User: The target is a bacterial DUF1801 domain-containing protein: MVSVDEYLAGTSAPNREALERIRRVIKQSLPDAIEQMSYGIPGFKYQGKYLCGYAAFKNHLSFFPASNAIAELHDELAGYKLSKGTIQFTLDNQIPEPLLVKLLAVRRSEIESKK

The starting antibody Fv, with each chain numbered sequentially, is: VH: QVQLPESGPRLVKPSETLSLTCSVSGESIDTFGLIWTWIRQHPGKGLEWIGNILVLGIKHYSPSLKTRLTISIDTSKNQFYLRLNSATAADTAVYYCARMRFDDDDDDDDDNAEVVWGQGTTVTVSS VL: DIVMTQSPLSLPVTPGEPASISCRSSQSVLGSDGINRLDWYLQKPGQSPQLLIYLASKRASGVPDRFSGSGSGTYFTLKISRVEAEDVGVYYCMQHYDTPFTFGQGTKVEIK

A model of the two together, with the target as the first chain:
Amino acid sequence: MVSVDEYLAGTSAPNREALERIRRVIKQSLPDAIEQMSYGIPGFKYQGKYLCGYAAFKNHLSFFPASNAIAELHDELAGYKLSKGTIQFTLDNQIPEPLLVKLLAVRRSEIESKK
Amino acid sequence: QVQLPESGPRLVKPSETLSLTCSVSGESIDTFGLIWTWIRQHPGKGLEWIGNILVLGIKHYSPSLKTRLTISIDTSKNQFYLRLNSATAADTAVYYCARMRFDDDDDDDDDNAEVVWGQGTTVTVSS
Amino acid sequence: DIVMTQSPLSLPVTPGEPASISCRSSQSVLGSDGINRLDWYLQKPGQSPQLLIYLASKRASGVPDRFSGSGSGTYFTLKISRVEAEDVGVYYCMQHYDTPFTFGQGTKVEIK
Repeated sequence: MVSVDEYLAGTSAPNREALERIRRVIKQSLPDAIEQMSYGIPGFKYQGKYLCGYAAFKNHLSFFPASNAIAELHDELAGYKLSKGTIQFTLDNQIPEPLLVKLLAVRRSEIESKK
Repeated sequence: QVQLPESGPRLVKPSETLSLTCSVSGESIDTFGLIWTWIRQHPGKGLEWIGNILVLGIKHYSPSLKTRLTISIDTSKNQFYLRLNSATAADTAVYYCARMRFDDDDDDDDDNAEVVWGQGTTVTVSS
Repeated sequence: DIVMTQSPLSLPVTPGEPASISCRSSQSVLGSDGINRLDWYLQKPGQSPQLLIYLASKRASGVPDRFSGSGSGTYFTLKISRVEAEDVGVYYCMQHYDTPFTFGQGTKVEIK
């Protein structure tokens, strides 16, 4: 089984730095979230539920928040290529920390309200 | 209703490429969270996972097949593909495509695990 | 690779009687989140496989309550409380904890 650290070590240095930034933001925002690998993608669960994931690809990177978080913050995500549960970004146009925090907050509230 | 018919040549000569198409109907292949999977079953044997692709191009391959194997996806055609180079008689099997959604939460909400299988297509690798 | 070992490989049954199939993994399929990534499939004669049980113990949609799953970590059991003629076929466990995803060898259930 590949760990999150092993996955990140296998990425290029620029991509690794970008993903490590996202990893740190998540850890700082939700210290109780559990870090794990799921089907080759590093990510986090919060209170037993999917929180988010992130990964590097050949020509882009992606952040995988909950689909409702993308829908709710759609206007603030206008500069990114979006699909239902995916925000694609590049090293030249990364997701700013305040926007990452907002995305996480929407999913956190959703998880906590479901009990 | 989601359907996953497999298509491609039933007879492949040794050393040639085994190529199969899974045509997805009833849902969009670019839906996040779905795992587009190839599985095979040798004559009289059990099931063997070959590999999968997610819509964003994340791929996982069986290590025993990895050097010969390509799995790809075309969202405009709503299809995903299997290519297995340098075929041998040992590749003779029924090939299934499957759409997998694993529920990895511990609560019993409406998001149950779902798996849809194709009907299977027999590929024989023979002179 | 995580090896999945099923027992028995052949299970002749009399309708109305219980049946039990075990599945043992060479390493734990229990994630750090406390969830076992172990599913059970049934392949009826001449058909594609179908999902019966997911996450060790949850029944898939439309699966009768005579099917139940239990276990954790490295040892899992599928039980059929009262076998019916339609339950014949080959049963497979599968782990999706780590790639490659792997199936057990199969257990053929048939009427004796």

Advisor: All structures and effects on binding here are computed predictions, not measurements.

User: Is heavy-chain Ala113 to Pro with light-chain Gly31 to Leu an upgrade or a downgrade?

Advisor: A large predicted upgrade, and both substitutions carry forward. Light-chain Leu31 packs against target Met1 and Gln36, where glycine had no lasting contact, and neighbouring light-chain Ser32 gains a hydrogen bond to that glutamine. Heavy-chain position 113 stays off the target, though proline may stiffen CDR-H3. Their contributions cannot be separated.

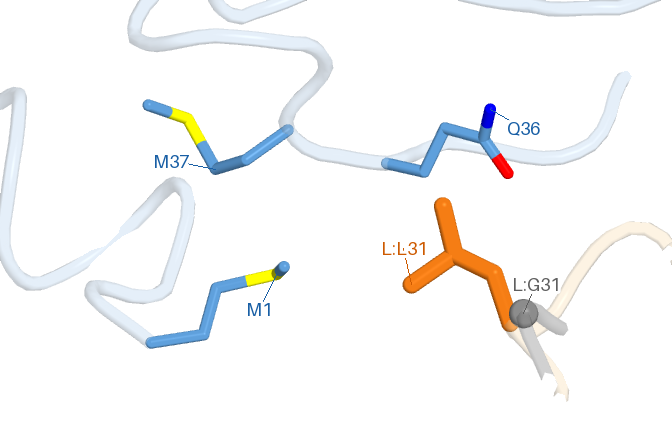
Light-chain Gly31 (gray) to Leu (orange), with target Met1, Gln36 and Met37 in blue. The close-ups each come from a single predicted structure, whose polar contacts are dashed; only those that persist from model to model count as bonds in the text.

User: Is heavy-chain Phe32 to Leu with light-chain Asp33 to Trp worth pursuing?

Advisor: No, predicted binding is far worse. Heavy-chain Phe32 nestles among target Ile41, Tyr50, Phe64 and Gly85, while light-chain Asp33 hydrogen-bonds to target Gln36 and forms a salt bridge with target Lys45. The variant cannot be placed reliably, so its contacts are unknown.

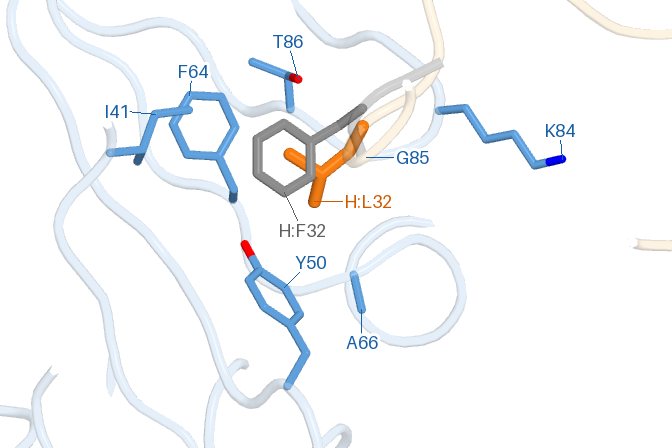
Heavy-chain Phe32 to Leu, with target Ile41, Tyr50 and Phe64.

User: Describe how heavy-chain Ile58 to Met with Phe102 to Arg compares with the running best.

Advisor: It is predicted to bind more weakly. In CDR-H2, methionine keeps target Ile41 but trades Phe57 for Gly40. In CDR-H3, arginine still lies against target Ser38 and Tyr39 and adds hydrogen bonds to the serine. These apparently fail to offset the losses, which include light-chain Asp98's hold on target Met1.

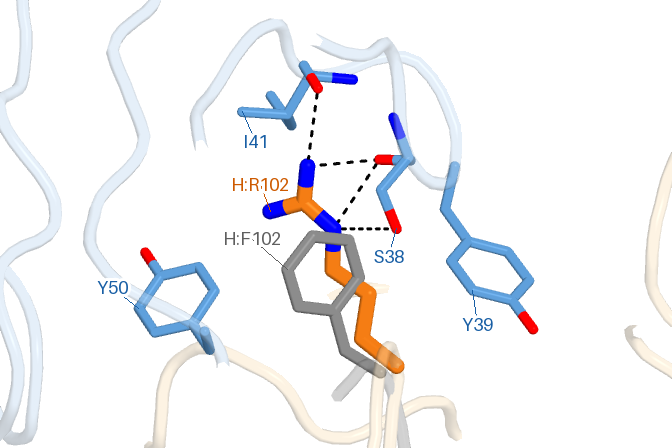
Heavy-chain Phe102 to Arg, with target Ser38 and Tyr39.

User: I'm thinking about heavy-chain Ile35 to Phe with Phe102 to Ile. Worth it?

Advisor: Probably not; binding is predicted to fall. Heavy-chain position 35 meets target Tyr39 either way, but Ile102 only grazes that tyrosine and loses target Ser38. The shorter, branched side chain may lack the ring's reach.

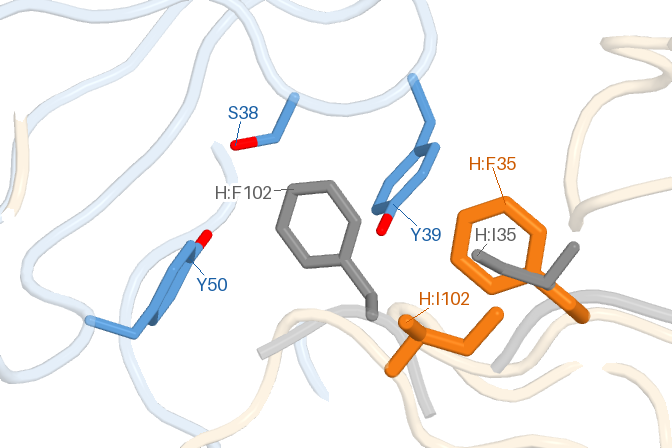
Heavy-chain Phe102 to Ile and Ile35 to Phe, with target Ser38, Tyr39 and Tyr50.

User: Would heavy-chain Phe32 to Ile with light-chain Asp33 to Glu hurt the binder's grip?

Advisor: Yes, modelled binding weakens sharply. Isoleucine keeps target Tyr50 and Gly85 but loses Ile41, Phe64 and a backbone hydrogen bond with Lys84. Glutamate preserves the charge yet loses the hydrogen bonds to target Gln36 and the salt bridge with Lys45, suggesting that length matters too.

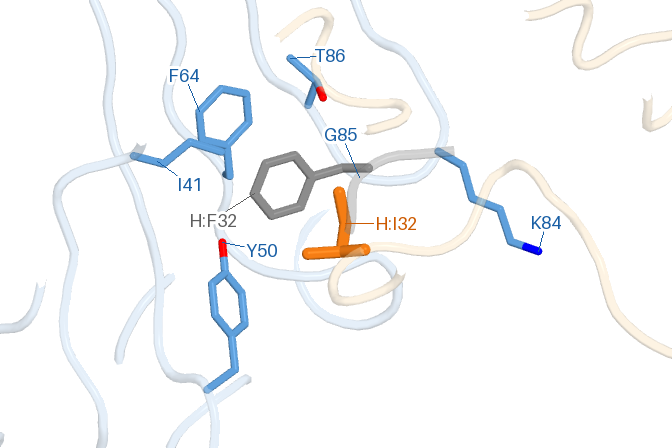
Heavy-chain Phe32 to Ile, with target Ile41, Tyr50 and Phe64.

User: Would light-chain Lys58 to Asn strengthen the grip?

Advisor: No, predicted binding stays roughly where it was, so lysine remains. Neither residue at this CDR-L2 position steadily touches the target.

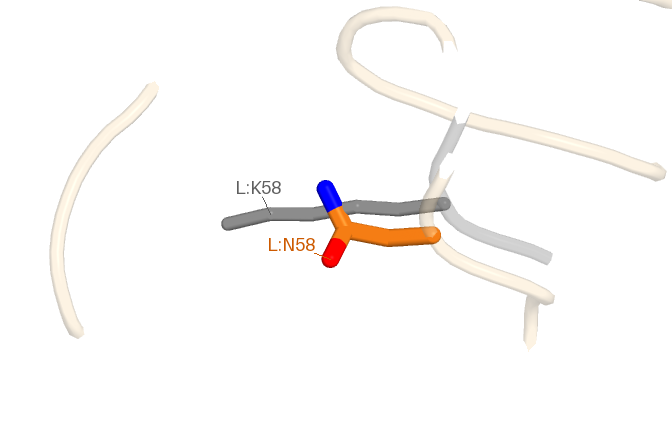
Light-chain Lys58 to Asn, with no target residue near enough to draw.

User: Is heavy-chain Met100 to Leu an upgrade or a downgrade?

Advisor: A predicted upgrade, and it joins the running best. Neither side chain has a lasting target contact, and heavy-chain Asp105 loses a salt bridge with target Arg107, so the contacts do not explain the gain. The less flexible leucine might steady the base of CDR-H3.

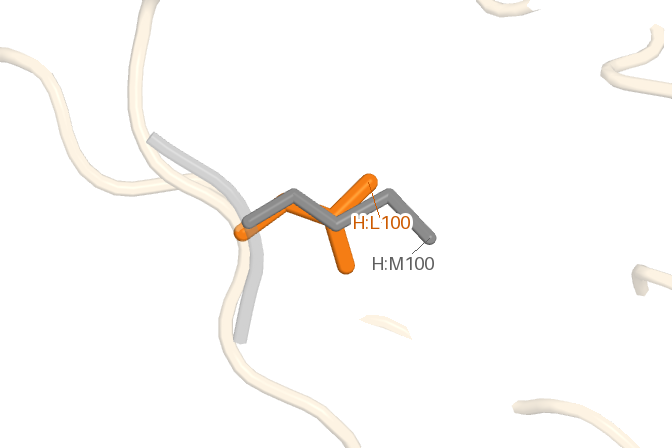
Heavy-chain Met100 to Leu, with no target residue near enough to draw.

User: Is heavy-chain Phe32 to Ala with light-chain Leu31 to His worth pursuing?

Advisor: No, it is expected to bind far worse. Of the ring's partners, alanine keeps only target Gly85, probably leaving a hydrophobic patch uncovered. Histidine retains target Met1 and Gln36 and hydrogen-bonds to the Met37 backbone, but light-chain Ser32 and the Asp33 backbone stop bonding to target Gln36.

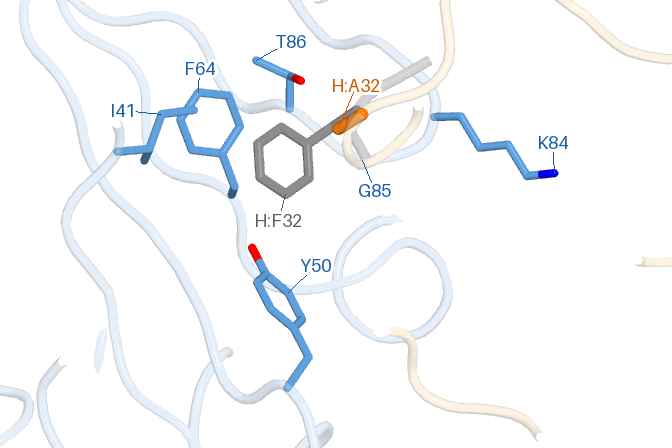
Heavy-chain Phe32 to Ala, with target Tyr50, Phe64 and Gly85.

User: Describe how heavy-chain Thr31 to Ser with light-chain Asp33 to Ser compares with the running best.

Advisor: Its predicted binding is much weaker. Without threonine's methyl group, heavy-chain Ser31 only brushes target Lys84. Light-chain Ser33 still hydrogen-bonds to target Gln36 but, being short and neutral, gives up the packing and the salt bridge with target Lys45. Either substitution could contribute.

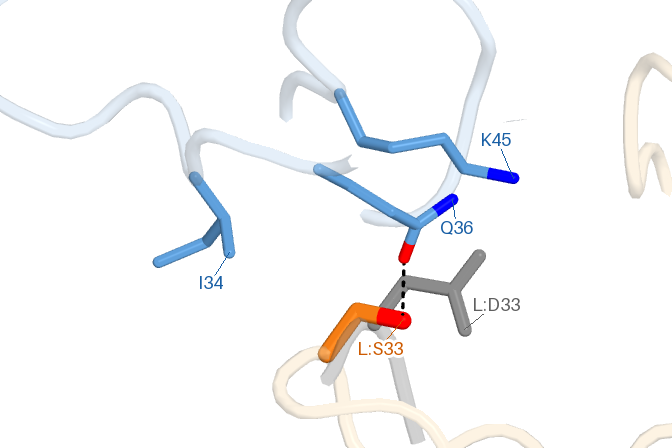
Light-chain Asp33 to Ser, with target Ile34, Gln36 and Lys45.

User: I'm thinking about heavy-chain Leu56 to Pro with Glu114 to Arg. Worth it?

Advisor: Probably, yes. A gain is predicted, and both carry forward. Proline gives up leucine's contacts with target Phe57 and Phe64, while heavy-chain Val55 picks up the former. Heavy-chain position 114 has no steady target contact either way. The contacts offer no clear explanation; CDR-H2 shape or reduced negative charge in the acidic CDR-H3 might matter.

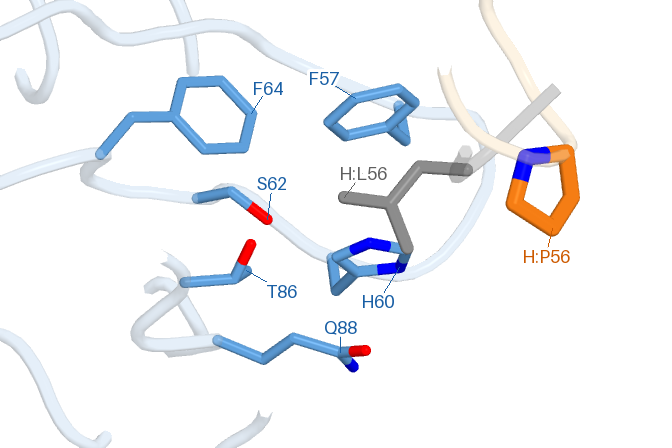
Heavy-chain Leu56 to Pro, with target Phe57, Phe64 and Thr86.

User: Would heavy-chain Thr31 to Gln hurt the grip?

Advisor: No, binding is expected to hold steady, and threonine stays. Both residues rest against target Lys84, so the longer polar side chain seems to add little.

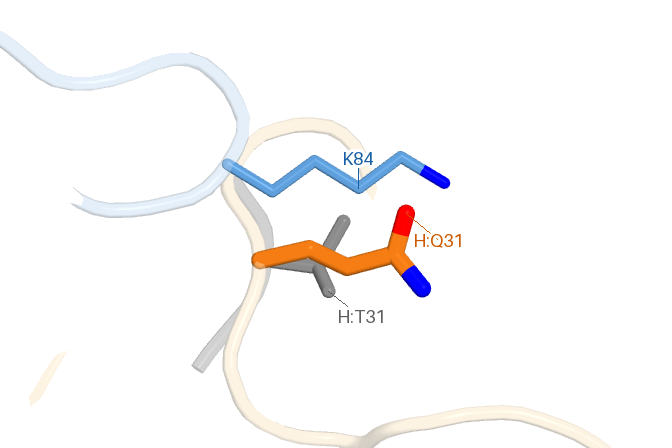
Heavy-chain Thr31 to Gln, with target Lys84.

User: Would heavy-chain Phe32 to Arg with light-chain Asp33 to Asn strengthen the grip?

Advisor: No, it greatly weakens the predicted grip. The binder shifts, and arginine keeps only target Tyr50, its charge probably ill suited to this hydrophobic patch. Neutral asparagine loses target Lys45 and scarcely reaches Gln36. Heavy-chain Asp104 now pairs with that lysine, apparently without compensating.

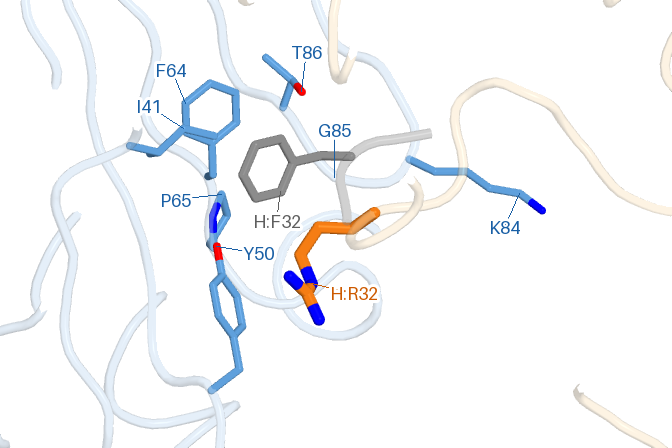
Heavy-chain Phe32 to Arg, with target Ile41, Tyr50 and Phe64.

User: Is heavy-chain Val55 to Ala an upgrade or a downgrade?

Advisor: Neither; the prediction is a sideways move, and valine stays. Alanine loses target Phe57, but heavy-chain Pro56 settles against target Phe57 and Phe64, which may make up the difference.

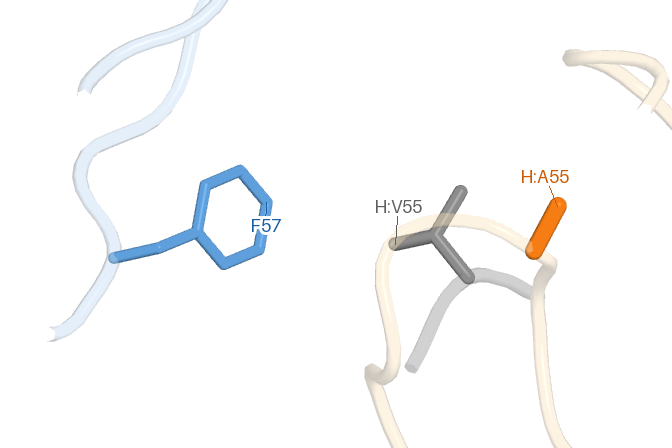
Heavy-chain Val55 to Ala, with target Phe57.

User: Is light-chain Ser32 to Trp worth pursuing?

Advisor: No, it is predicted to bind worse. Tryptophan leans on target Gln36 in place of serine's hydrogen bond, and heavy-chain Asp103 loses its hydrogen bond to target Tyr39. Bulk seems a poor replacement for a small polar partner here.

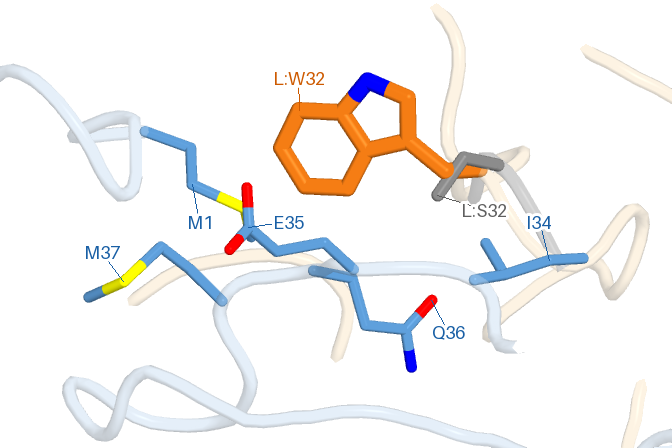
Light-chain Ser32 to Trp, with target Met1, Glu35 and Gln36.

User: Describe how light-chain Tyr97 to Ile compares with the running best.

Advisor: Modelled binding is about the same, so tyrosine remains. Both side chains pack against target Met1, suggesting this CDR-L3 contact does not require a ring.

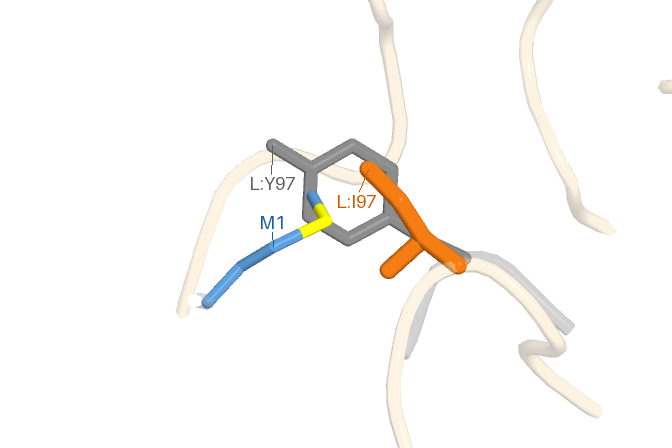
Light-chain Tyr97 to Ile, with target Met1.

User: I'm thinking about heavy-chain Asp30 to Glu with Val55 to Trp. Worth it?

Advisor: Not for binding; little change is expected, and neither is kept. Either acid only skims target Ser83 and Lys84. Tryptophan exchanges packing against target Phe57 for a hydrogen bond to Ser83, while heavy-chain Pro56 again covers target Phe57 and Phe64, perhaps evening things out.

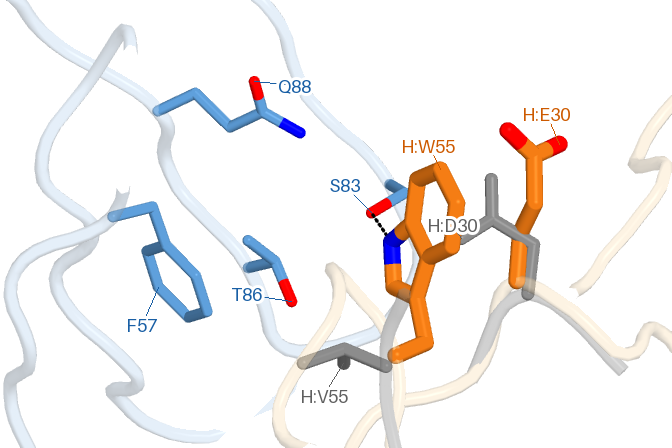
Heavy-chain Val55 to Trp and Asp30 to Glu, with target Phe57 and Ser83.

User: Would heavy-chain Phe32 to Gln hurt the grip?

Advisor: Yes, predicted binding drops steeply. Glutamine keeps target Gly85 but loses Ile41, Tyr50, Phe64 and the backbone bond with Lys84. This lone substitution isolates the position, and suggests that a flexible amide cannot replace the broad hydrophobic ring.

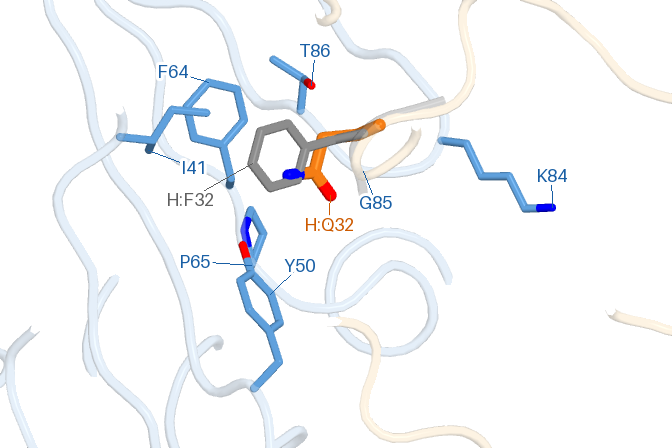
Heavy-chain Phe32 to Gln, with target Ile41, Tyr50, Phe64 and Gly85.

User: Which design is best overall?

Advisor: The one with heavy-chain Leu56 to Pro, Met100 to Leu, Ala113 to Pro and Glu114 to Arg, plus light-chain Gly31 to Leu. It is predicted to bind far better than the start, with a confidently modelled interface.

Its sequence is: VH: QVQLPESGPRLVKPSETLSLTCSVSGESIDTFGLIWTWIRQHPGKGLEWIGNILVPGIKHYSPSLKTRLTISIDTSKNQFYLRLNSATAADTAVYYCARLRFDDDDDDDDDNPRVVWGQGTTVTVSS VL: DIVMTQSPLSLPVTPGEPASISCRSSQSVLLSDGINRLDWYLQKPGQSPQLLIYLASKRASGVPDRFSGSGSGTYFTLKISRVEAEDVGVYYCMQHYDTPFTFGQGTKVEIK

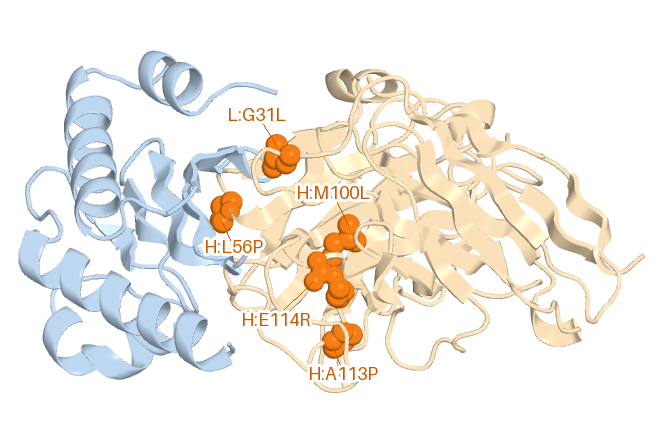
The final complex, with the target pale blue, the binder pale orange and substituted side chains as orange spheres.

User: What does this target want from a binder?

Advisor: The predictions most clearly favor phenylalanine at heavy-chain 32, against target Ile41, Tyr50, Phe64 and Gly85. Around target Met1, Gln36 and Lys45, they favor light-chain Leu31 for packing, Ser32 as a small hydrogen-bonding partner and Asp33 as a short acid. Target Tyr39 is best surrounded by hydrophobic heavy-chain Ile35 and Phe102, alongside light-chain Phe101 and hydrogen-bonding His96. Off the interface, heavy-chain Leu100 is favored, as are the variants carrying Pro56, Pro113 and Arg114.

They disfavor replacing the heavy-chain Phe32 ring or putting tryptophan at light-chain 32. Changing light-chain Asp33 or heavy-chain Phe102 also looks costly, though that evidence, like that for light-chain Leu31 and heavy-chain Ile35, comes only from paired substitutions.